# A minibinder against a Chitinivorax DUF2799 protein

Our starting design is a 64-residue minibinder that meets its target with two helices and a trailing loop. The target is a DUF2799 domain-containing protein from Chitinivorax, possibly just one domain of it.

Target sequence: MQTFPSSLCLVLAALMLGGCASMSENECRRADWYDRGVRDGAYGYESDRVAAHAEACSKVGVVPDRKAYFDGREQGLKRYCTESNGFDAGRYGQNYGGVCVGRGEADFQRGYQRGRQLAQLEADRKRLIEEIEQLEKQWKQTTRESERNLIRQRILLREDERMRLDREIRYDGR

Starting binder: MFDAEKAIREIAAKHPNPLAFVREAVERAEENGLSPEEARAFRQGLLEHLRREFGPDFDVDFDL

Predicted starting complex, target first:
């Protein structure tokens, strides 16, 4: 019986199949270009994002107010270019395009490098868990005692390393 | 009844970064044990928020 896809699943499929406009026609007609700049800057969009808005809004004859937009973007970048957001960006894998150079780069990078390190530790831990699960499956299917003992030793070594990563993750995740 | 709009406001205030926002939203849904209908509504609200804040072309993938 075919499961009925939700509207959320259909929307995701549409996004994966093609690009959407950077702004809707209603957003273009109601645009506060300073506020749009603040939001784009707060996410860390590069300066060429405004060209995508110009293209999207050309359909309804709206031209971005570039001065308002870039003034707003500078304010939004003050939120993006922080140690706290750098940590989130690094931990969750946001690509960094250098938008904080000259405006909080040191603070952002301190967070970003710590977040990247934590993400790597979490990925290594996940890999070890997956390897242990495969070795346990192997162990259950193996009958020769010498082979079972070798598999058990491989499991134990990986459990020791996973425990080391657990301790390091708690230290770096503070 | 789970209040999706309240949850979205709280998470957005705490996590301006959209990737952190999505992570906490998934955790919140798991903690509340959402019905299939509640989960669909919450996912729709999350995507609407992300697209409004970051653009309709914002691409994010999560399982809810």
């Amino acid at each position: 019986m075919q499961t009925f896809p939700s509207s959320l699943c259909l929307v995701l499929a549409a996004l994966m199949l093609g690009g959407c406009a950077s702004m809707s026609e209603n957003e273009c007609r109601r645009a506060d270009w300073y506020d749009r700049g603040v939001r784009d800057g707060a996410y860390g969009y590069e300066s060429d994002r405004v060209a995508a808005h110009a293209e999207a809004c050309s359909k309804v004859g709206v031209v971005p107010d570039r001065k308002a937009y870039f003034d707003g973007r500078e304010q939004g970048l003050k939120r993006y270019c922080t140690e706290s957001n750098g940590f989130d960006a690094g931990r969750y894998g946001q690509n960094y395009g250098g938008v904080c150079v000259g405006r909080g780069e040191a603070d952002f990078q301190r967070g970003y490098q710590r977040g990247r390190q934590l993400a790597q530790l979490e990925a290594d831990r996940k890999r070890l868990i997956e390897e242990i699960e495969q070795l346990e499956k192997q162990w259950k299917q193996t009958t020769r005692e010498s082979e079972r003992n070798l598999i058990r030793q491989r499991i134990l070594l990986r459990e020791d390393e996973r425990m080391r990563l657990d301790r390091e993750i708690r230290y770096d995740g503070r | 009844m789970f209040d999706a709009e309240k949850a979205i406001r709280e998470i957005a205030a705490k996590h301006p970064n959209p990737l952190a926002f999505v992570r906490e939203a998934v955790e919140r849904a798991e903690e509340n044990g959402l019905s299939p209908e509640e989960a669909r509504a919450f996912r729709q609200g999350l995507l609407e928020h992300l697209r409004r804040e970051f653009g309709p072309d914002f691409d994010v993938d999560f399982d809810l």

Around the start of the binder's second helix, N17, L19, A20 and R23 face the target's N85, D88, Y92 and Q94. On the third helix, binder E53 forms a salt bridge with target R39, and in the trailing loop binder D57 forms another with target R49. Between these regions, the binder's P18, F54 and F58 gather around target Y43.

Every structure and every effect on binding here is computed by a prediction model, and none is measured. Each step alters the best design so far, which we call the reference, and is compared with it.

## The third helix and the surface around target Y43

Adding A39->K and F54->Y to the binder should make binding much tighter. Position 39, on the third helix, has no lasting target contact as either alanine or lysine. F54 lies against target Y43, with backbone hydrogen bonds to target Y45 and R49. Y54 keeps the Y45 bond and rests on target R39 instead, a familiar pairing of aromatic ring and arginine. The whole pose shifts: binder P18 reaches target A42, and binder L19 leaves target Y92 and Q94 for D88. We cannot divide the credit between the changes, and both enter the reference.

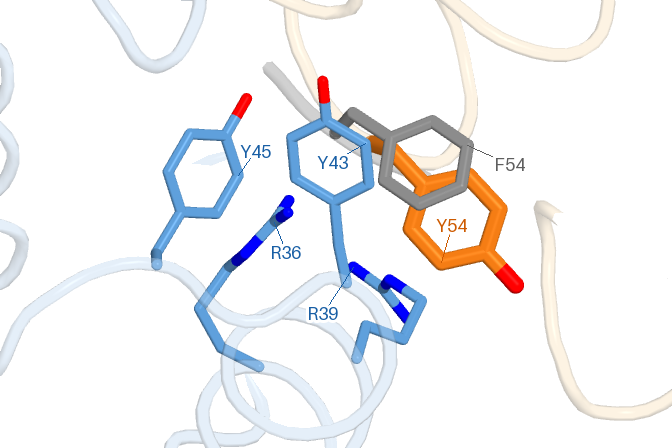
F54->Y beside target R36, R39, Y43 and Y45, with the old side chain gray, the new one orange and target residues blue. Here and below, any dashes link polar atoms that lie close in one sampled model; the text counts only contacts that most of the models share.

Once E53->K is introduced, the predicted interaction persists essentially unaltered. In the shifted pose, binder E53 only grazes target R36 and R39. Lysine lies along R39 and hydrogen-bonds to it through the backbone, perhaps offsetting the cost of bringing like charges together. The reference keeps E53.

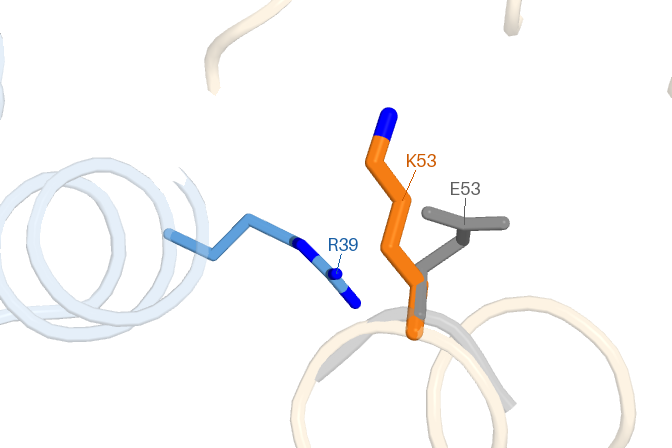
E53->K beside target R39.

P18->H with Y54->R: a much worse binder, by prediction. Binder P18 starts the second helix, fitted against target A42 and Y43, while binder Y54 covers target R39. The model cannot place this variant reliably. Histidine gives up proline's compact rigidity, and arginine would face another arginine, so either could be responsible.

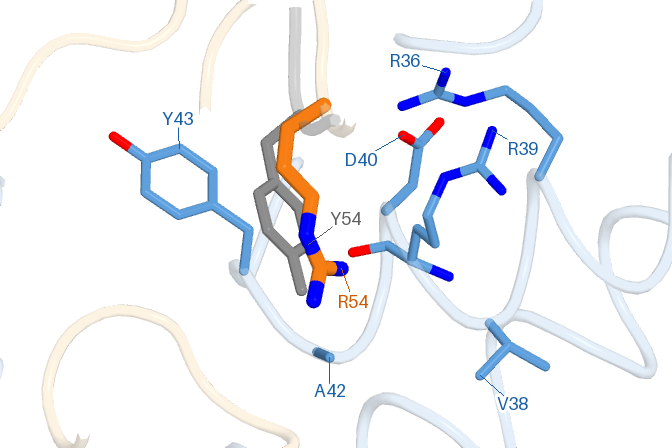
Y54->R, laid onto the earlier pose, near target R36, R39, A42 and Y43.

Introduce E53->Y and D59->E, and what you get is a decline in predicted binding. Binder Y53 leans on target R39 and makes backbone hydrogen bonds to R36 and R39. In the trailing loop, E59 keeps the backbone bond that D59 makes to target Y43. Farther along, however, binder D61 loses its backbone-to-backbone bond with target Y92, which may outweigh the added contacts.

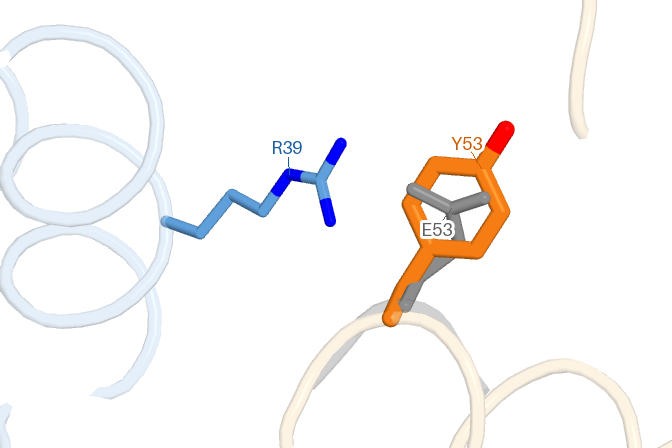
E53->Y beside target R39.

Per the model, binding after Y54->F and F58->Y moves sharply downward relative to the reference. One hydroxyl leaves the binder ring on target R39, and another appears on the ring against target Y43. No dependable pose emerges. The first change partly undoes our opening step, but the second could also hurt by putting a polar group somewhere snug.

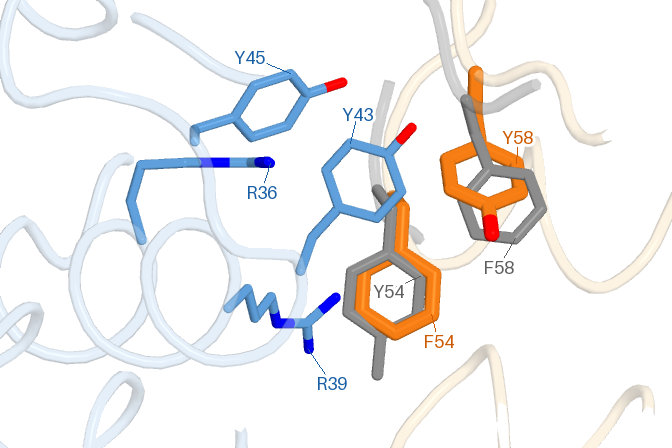
Y54->F and F58->Y near target R36, R39, Y43 and Y45.

With F58->M alone, we probably have a worse binder, the model says. Methionine still touches target Y43, but binder P56 loses target C20 and binder V60 loses target Y92. A flat, stiff ring may hold this loop in place better than a flexible chain does.

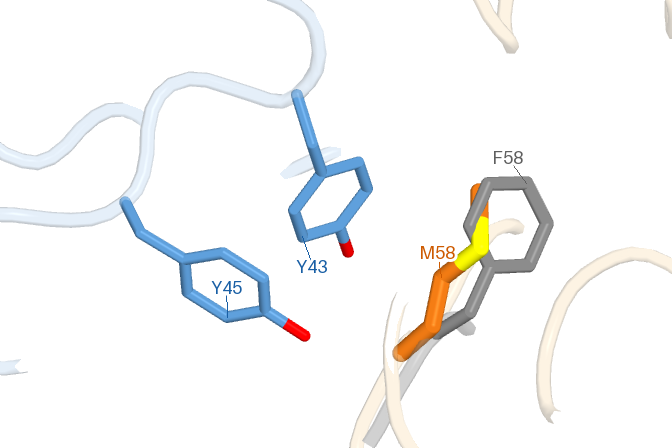
F58->M beside target Y43 and Y45.

## The second helix and the target's charged groups

Adding R23->F should make binding much weaker. Binder R23, on the second helix, lies against target D88 and Y92 and forms a salt bridge with D88. Phenylalanine keeps only the Y92 contact, and the pose shifts, taking binder P18 off target A42 and binder L19 off D88. The likely lesson is that a ring can meet the tyrosine but cannot replace the charge pair.

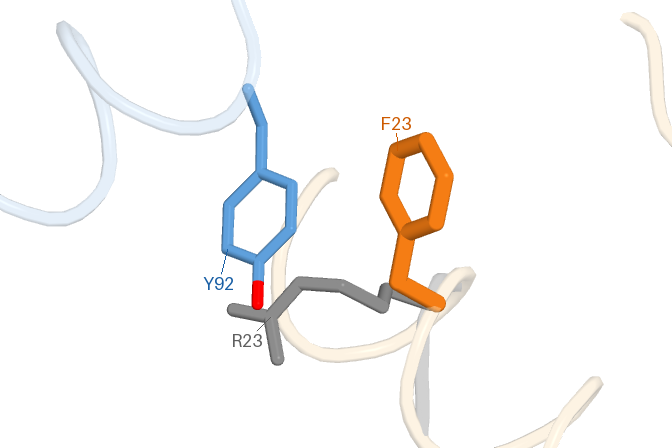
R23->F beside target Y92, with the old binder laid onto the new pose.

Once N17->I is introduced, the predicted interaction weakens greatly. Binder N17 sits just before the second helix, against target R79, and the isoleucine variant has no trustworthy placement. Asparagine often caps the start of a helix and can hydrogen-bond to polar neighbours. Isoleucine's side chain does neither, which plausibly explains the loss.

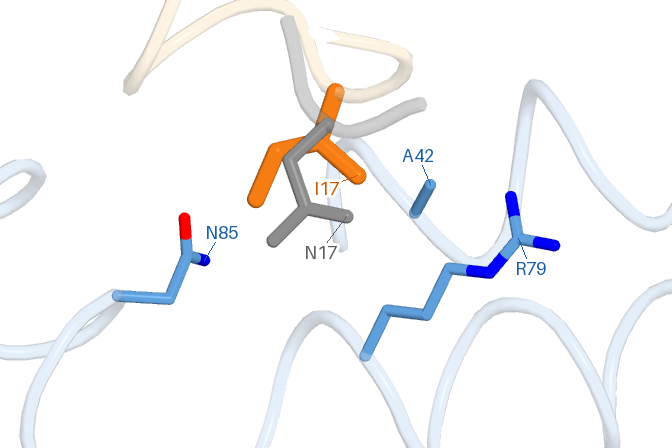
N17->I near target A42, R79 and N85.

D57->Q with D63->Y: a far worse binder in the prediction. These two aspartates in the binder's trailing loop form salt bridges, D57 with target R49 and D63 with target K126. Both replacements are neutral, and the model finds no convincing pose. The charges probably help anchor the loop, though we cannot tell which matters more.

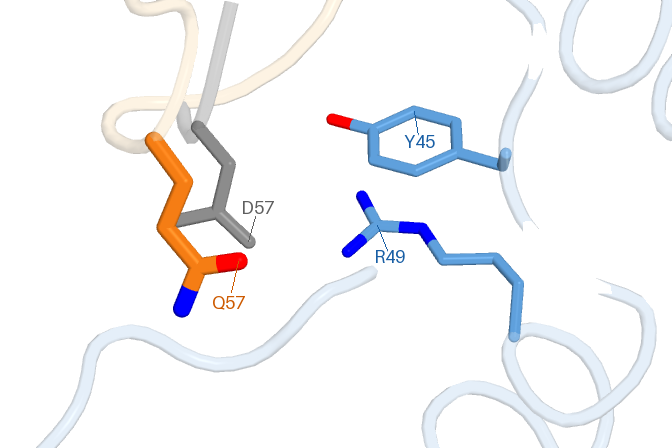
D57->Q near target Y45 and R49.

Introduce E53->S and what you get is an improvement in predicted binding. Where glutamate only brushes target R36 and R39, serine makes a backbone hydrogen bond to R39. Meanwhile binder P16 loses target R79, and binder P56 loses target C20. The new bond cannot be the whole explanation, since lysine and tyrosine make it too. Perhaps a small side chain simply fits more easily here. S53 joins the reference.

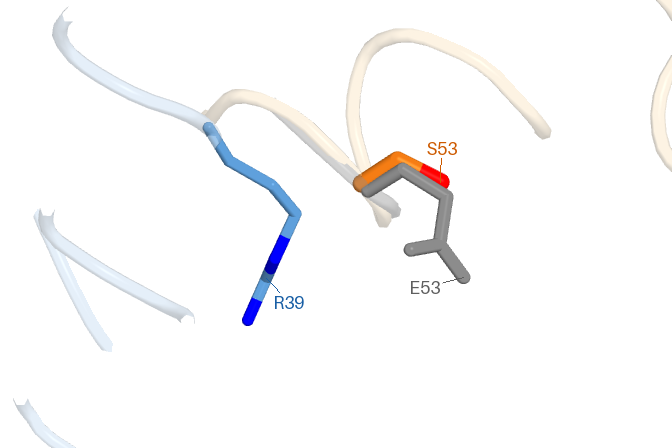
E53->S beside target R39.

Per the model, binding after R23->K and V60->I moves steeply downward. Binder R23 pairs with target D88, and both it and binder V60 touch target Y92. The changes look conservative, yet the pose becomes uncertain. Lysine lacks arginine's flat, hydrogen-bonding head, and isoleucine adds bulk beside the tyrosine, so either may spoil a close fit.

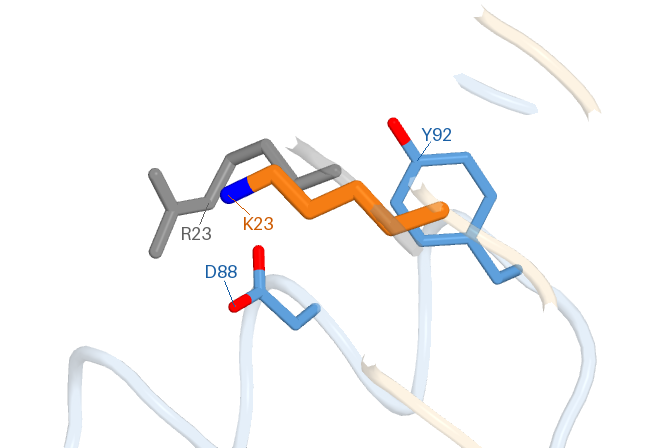
R23->K near target D88 and Y92.

With R43->E, the model points to what is probably a much worse binder. This is the binder's own position 43, on the third helix, and neither side chain keeps up any contact with the target. Binder P16 even regains target R79. The contacts do not explain this result, though reversing a charge might disturb the binder's own fold.

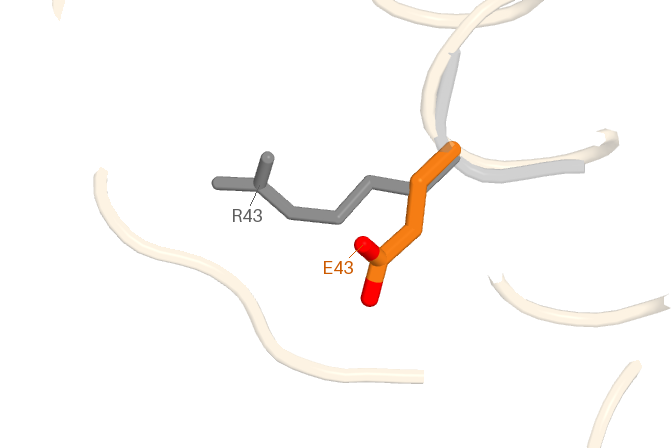
R43->E on the binder, with no target residue close enough to be drawn.

Adding L19->V and S53->T should make binding far weaker. Binder L19 reaches from the second helix to target D88 and A89, while binder S53 bonds to target R39. The variant cannot be positioned with confidence. Valine shortens the reach, and both new residues branch close to the backbone, which helices tend to dislike. We cannot single out either change.

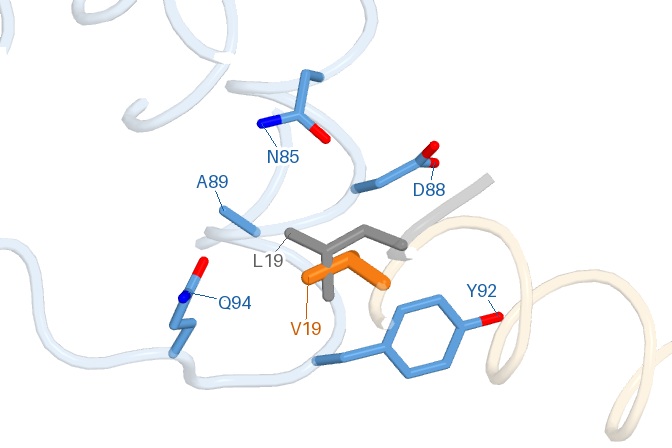
L19->V near target N85, D88, A89, Y92 and Q94.

Once Y54->W is introduced, the modelled interaction weakens markedly. Tryptophan keeps tyrosine's contact with target R39 and the backbone bond to target Y45. It also touches target Y43 and hydrogen-bonds to the backbone of R39. The contacts alone therefore give no reason for the drop. The larger ring may fit awkwardly, or tyrosine's hydroxyl may matter.

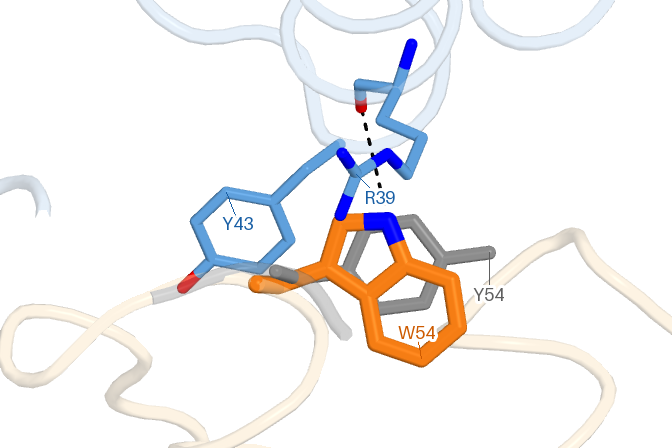
Y54->W beside target R39 and Y43.

## Around target Y92 and the start of the second helix

A20->H with V60->E: a much poorer binder, as computed. Binder A20 only just reaches target D88, and binder V60 rests on target Y92. No reliable complex is predicted. Histidine may crowd the face of the second helix, while glutamate puts a charge where a nonpolar side chain meets a ring.

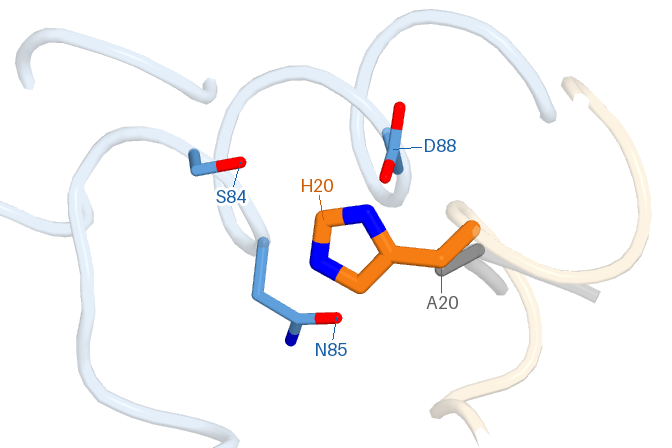
A20->H, laid onto the earlier pose, near target S84, N85 and D88.

Introduce V22->P and D59->E, and what you get is a large decline in predicted binding. Binder P22 still touches target Y92, as valine does, and binder E59 retains the backbone bond to target Y43. But binder P56 leaves target S22, and the backbone bond from binder D61 to Y92 disappears, as in the earlier variant carrying E59. Proline may also distort the second helix, so both changes remain suspects.

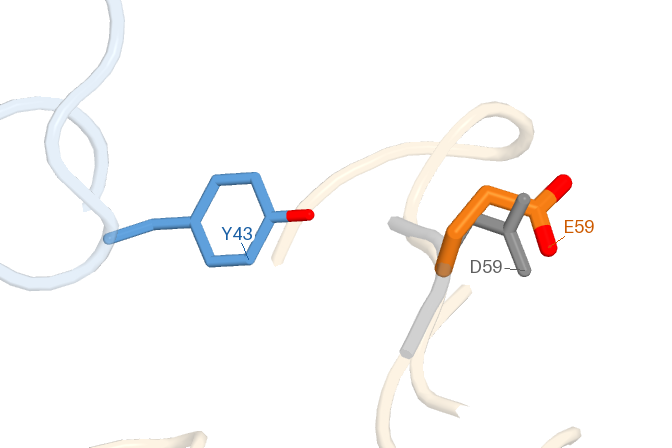
D59->E beside target Y43.

Per the model, binding after V22->Y moves far downward. Valine sits against target Y92, alongside the binder's R23 and V60, and with tyrosine the model settles on no credible pose. That space probably has no room for another ring.

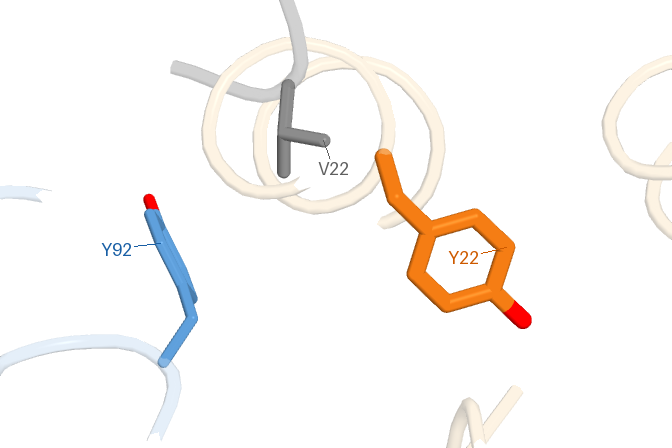
V22->Y beside target Y92.

With P18->L and D61->S, we probably have a far worse binder, according to the prediction. Binder P18 fits against target A42 and Y43, and binder D61 pairs its backbone with that of target Y92. Again the placement is uncertain. Serine could in principle make the same backbone bond, which casts some suspicion on losing proline, but neither change is tested alone.

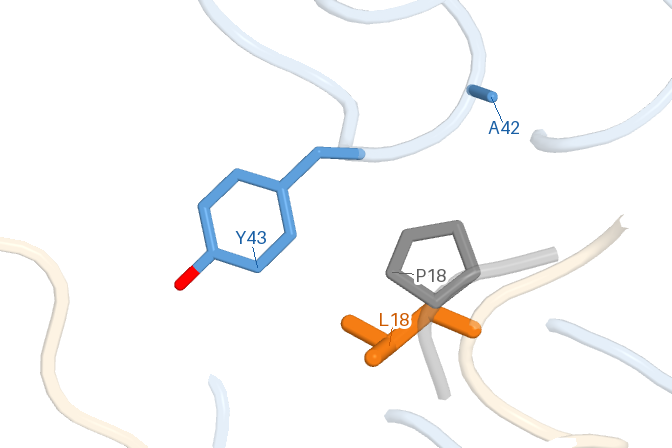
P18->L, laid onto the earlier pose, near target A42 and Y43.

Adding H15->N and V26->R should make binding much weaker. Binder H15, in the loop before the second helix, has no regular target partner, whereas N15 makes a backbone bond to target R79. Binder V26 only skims target Y92. Arginine lies against that ring but brings its positive charge close to target R91. The backbone bonds from binder D59 to target Y43 and from binder D61 to Y92 both vanish. Repulsion is a plausible cause, though the pair does not isolate it.

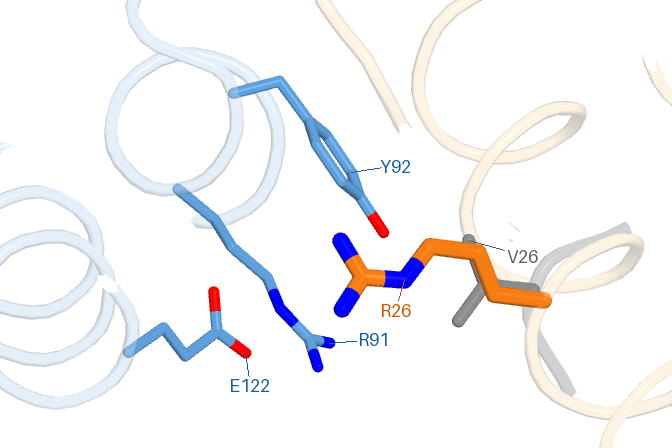
V26->R near target R91, Y92 and E122.

## What this target asks of a binder

The best design carries A39->K, F54->Y and E53->S. Its modelled interface is confident, and it is predicted to bind far better than the starting design.

Final binder: MFDAEKAIREIAAKHPNPLAFVREAVERAEENGLSPEEKRAFRQGLLEHLRRSYGPDFDVDFDL

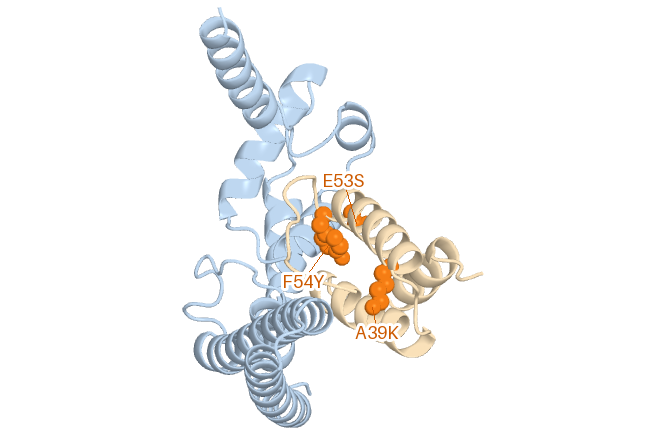
The final complex, with the target pale blue, the binder pale orange and the side chains that differ from the start as orange spheres.

The predictions favor a close fit around two target tyrosines. At target Y43, that means compact P18 and aromatic F58 on the binder. At target Y92, it means modest nonpolar side chains at binder positions 22 and 60, supported by F62, with L19 reaching the neighbouring D88 and A89. Beside target R39, they favor tyrosine at binder position 54 and a small serine at 53.

They also favor keeping the polar anchors: binder R23 with target D88, D57 with target R49, D63 with target K126, and N17 with target R79. The trailing loop's backbone bonds, from D59 to target Y43 and from D61 to target Y92, look worth preserving too. Support for several of these positions comes only from paired changes, so it is less certain.

The predictions argue against larger rings at binder positions 22 and 54, a flexible chain at 58, and nonpolar replacements at 17 and 23. They discourage reversing the charge of binder R43, although it makes no lasting target contact, and more tentatively placing positive charge near target R91. Throughout, they favor side chains that preserve the fit of the whole interface over those that merely add contacts.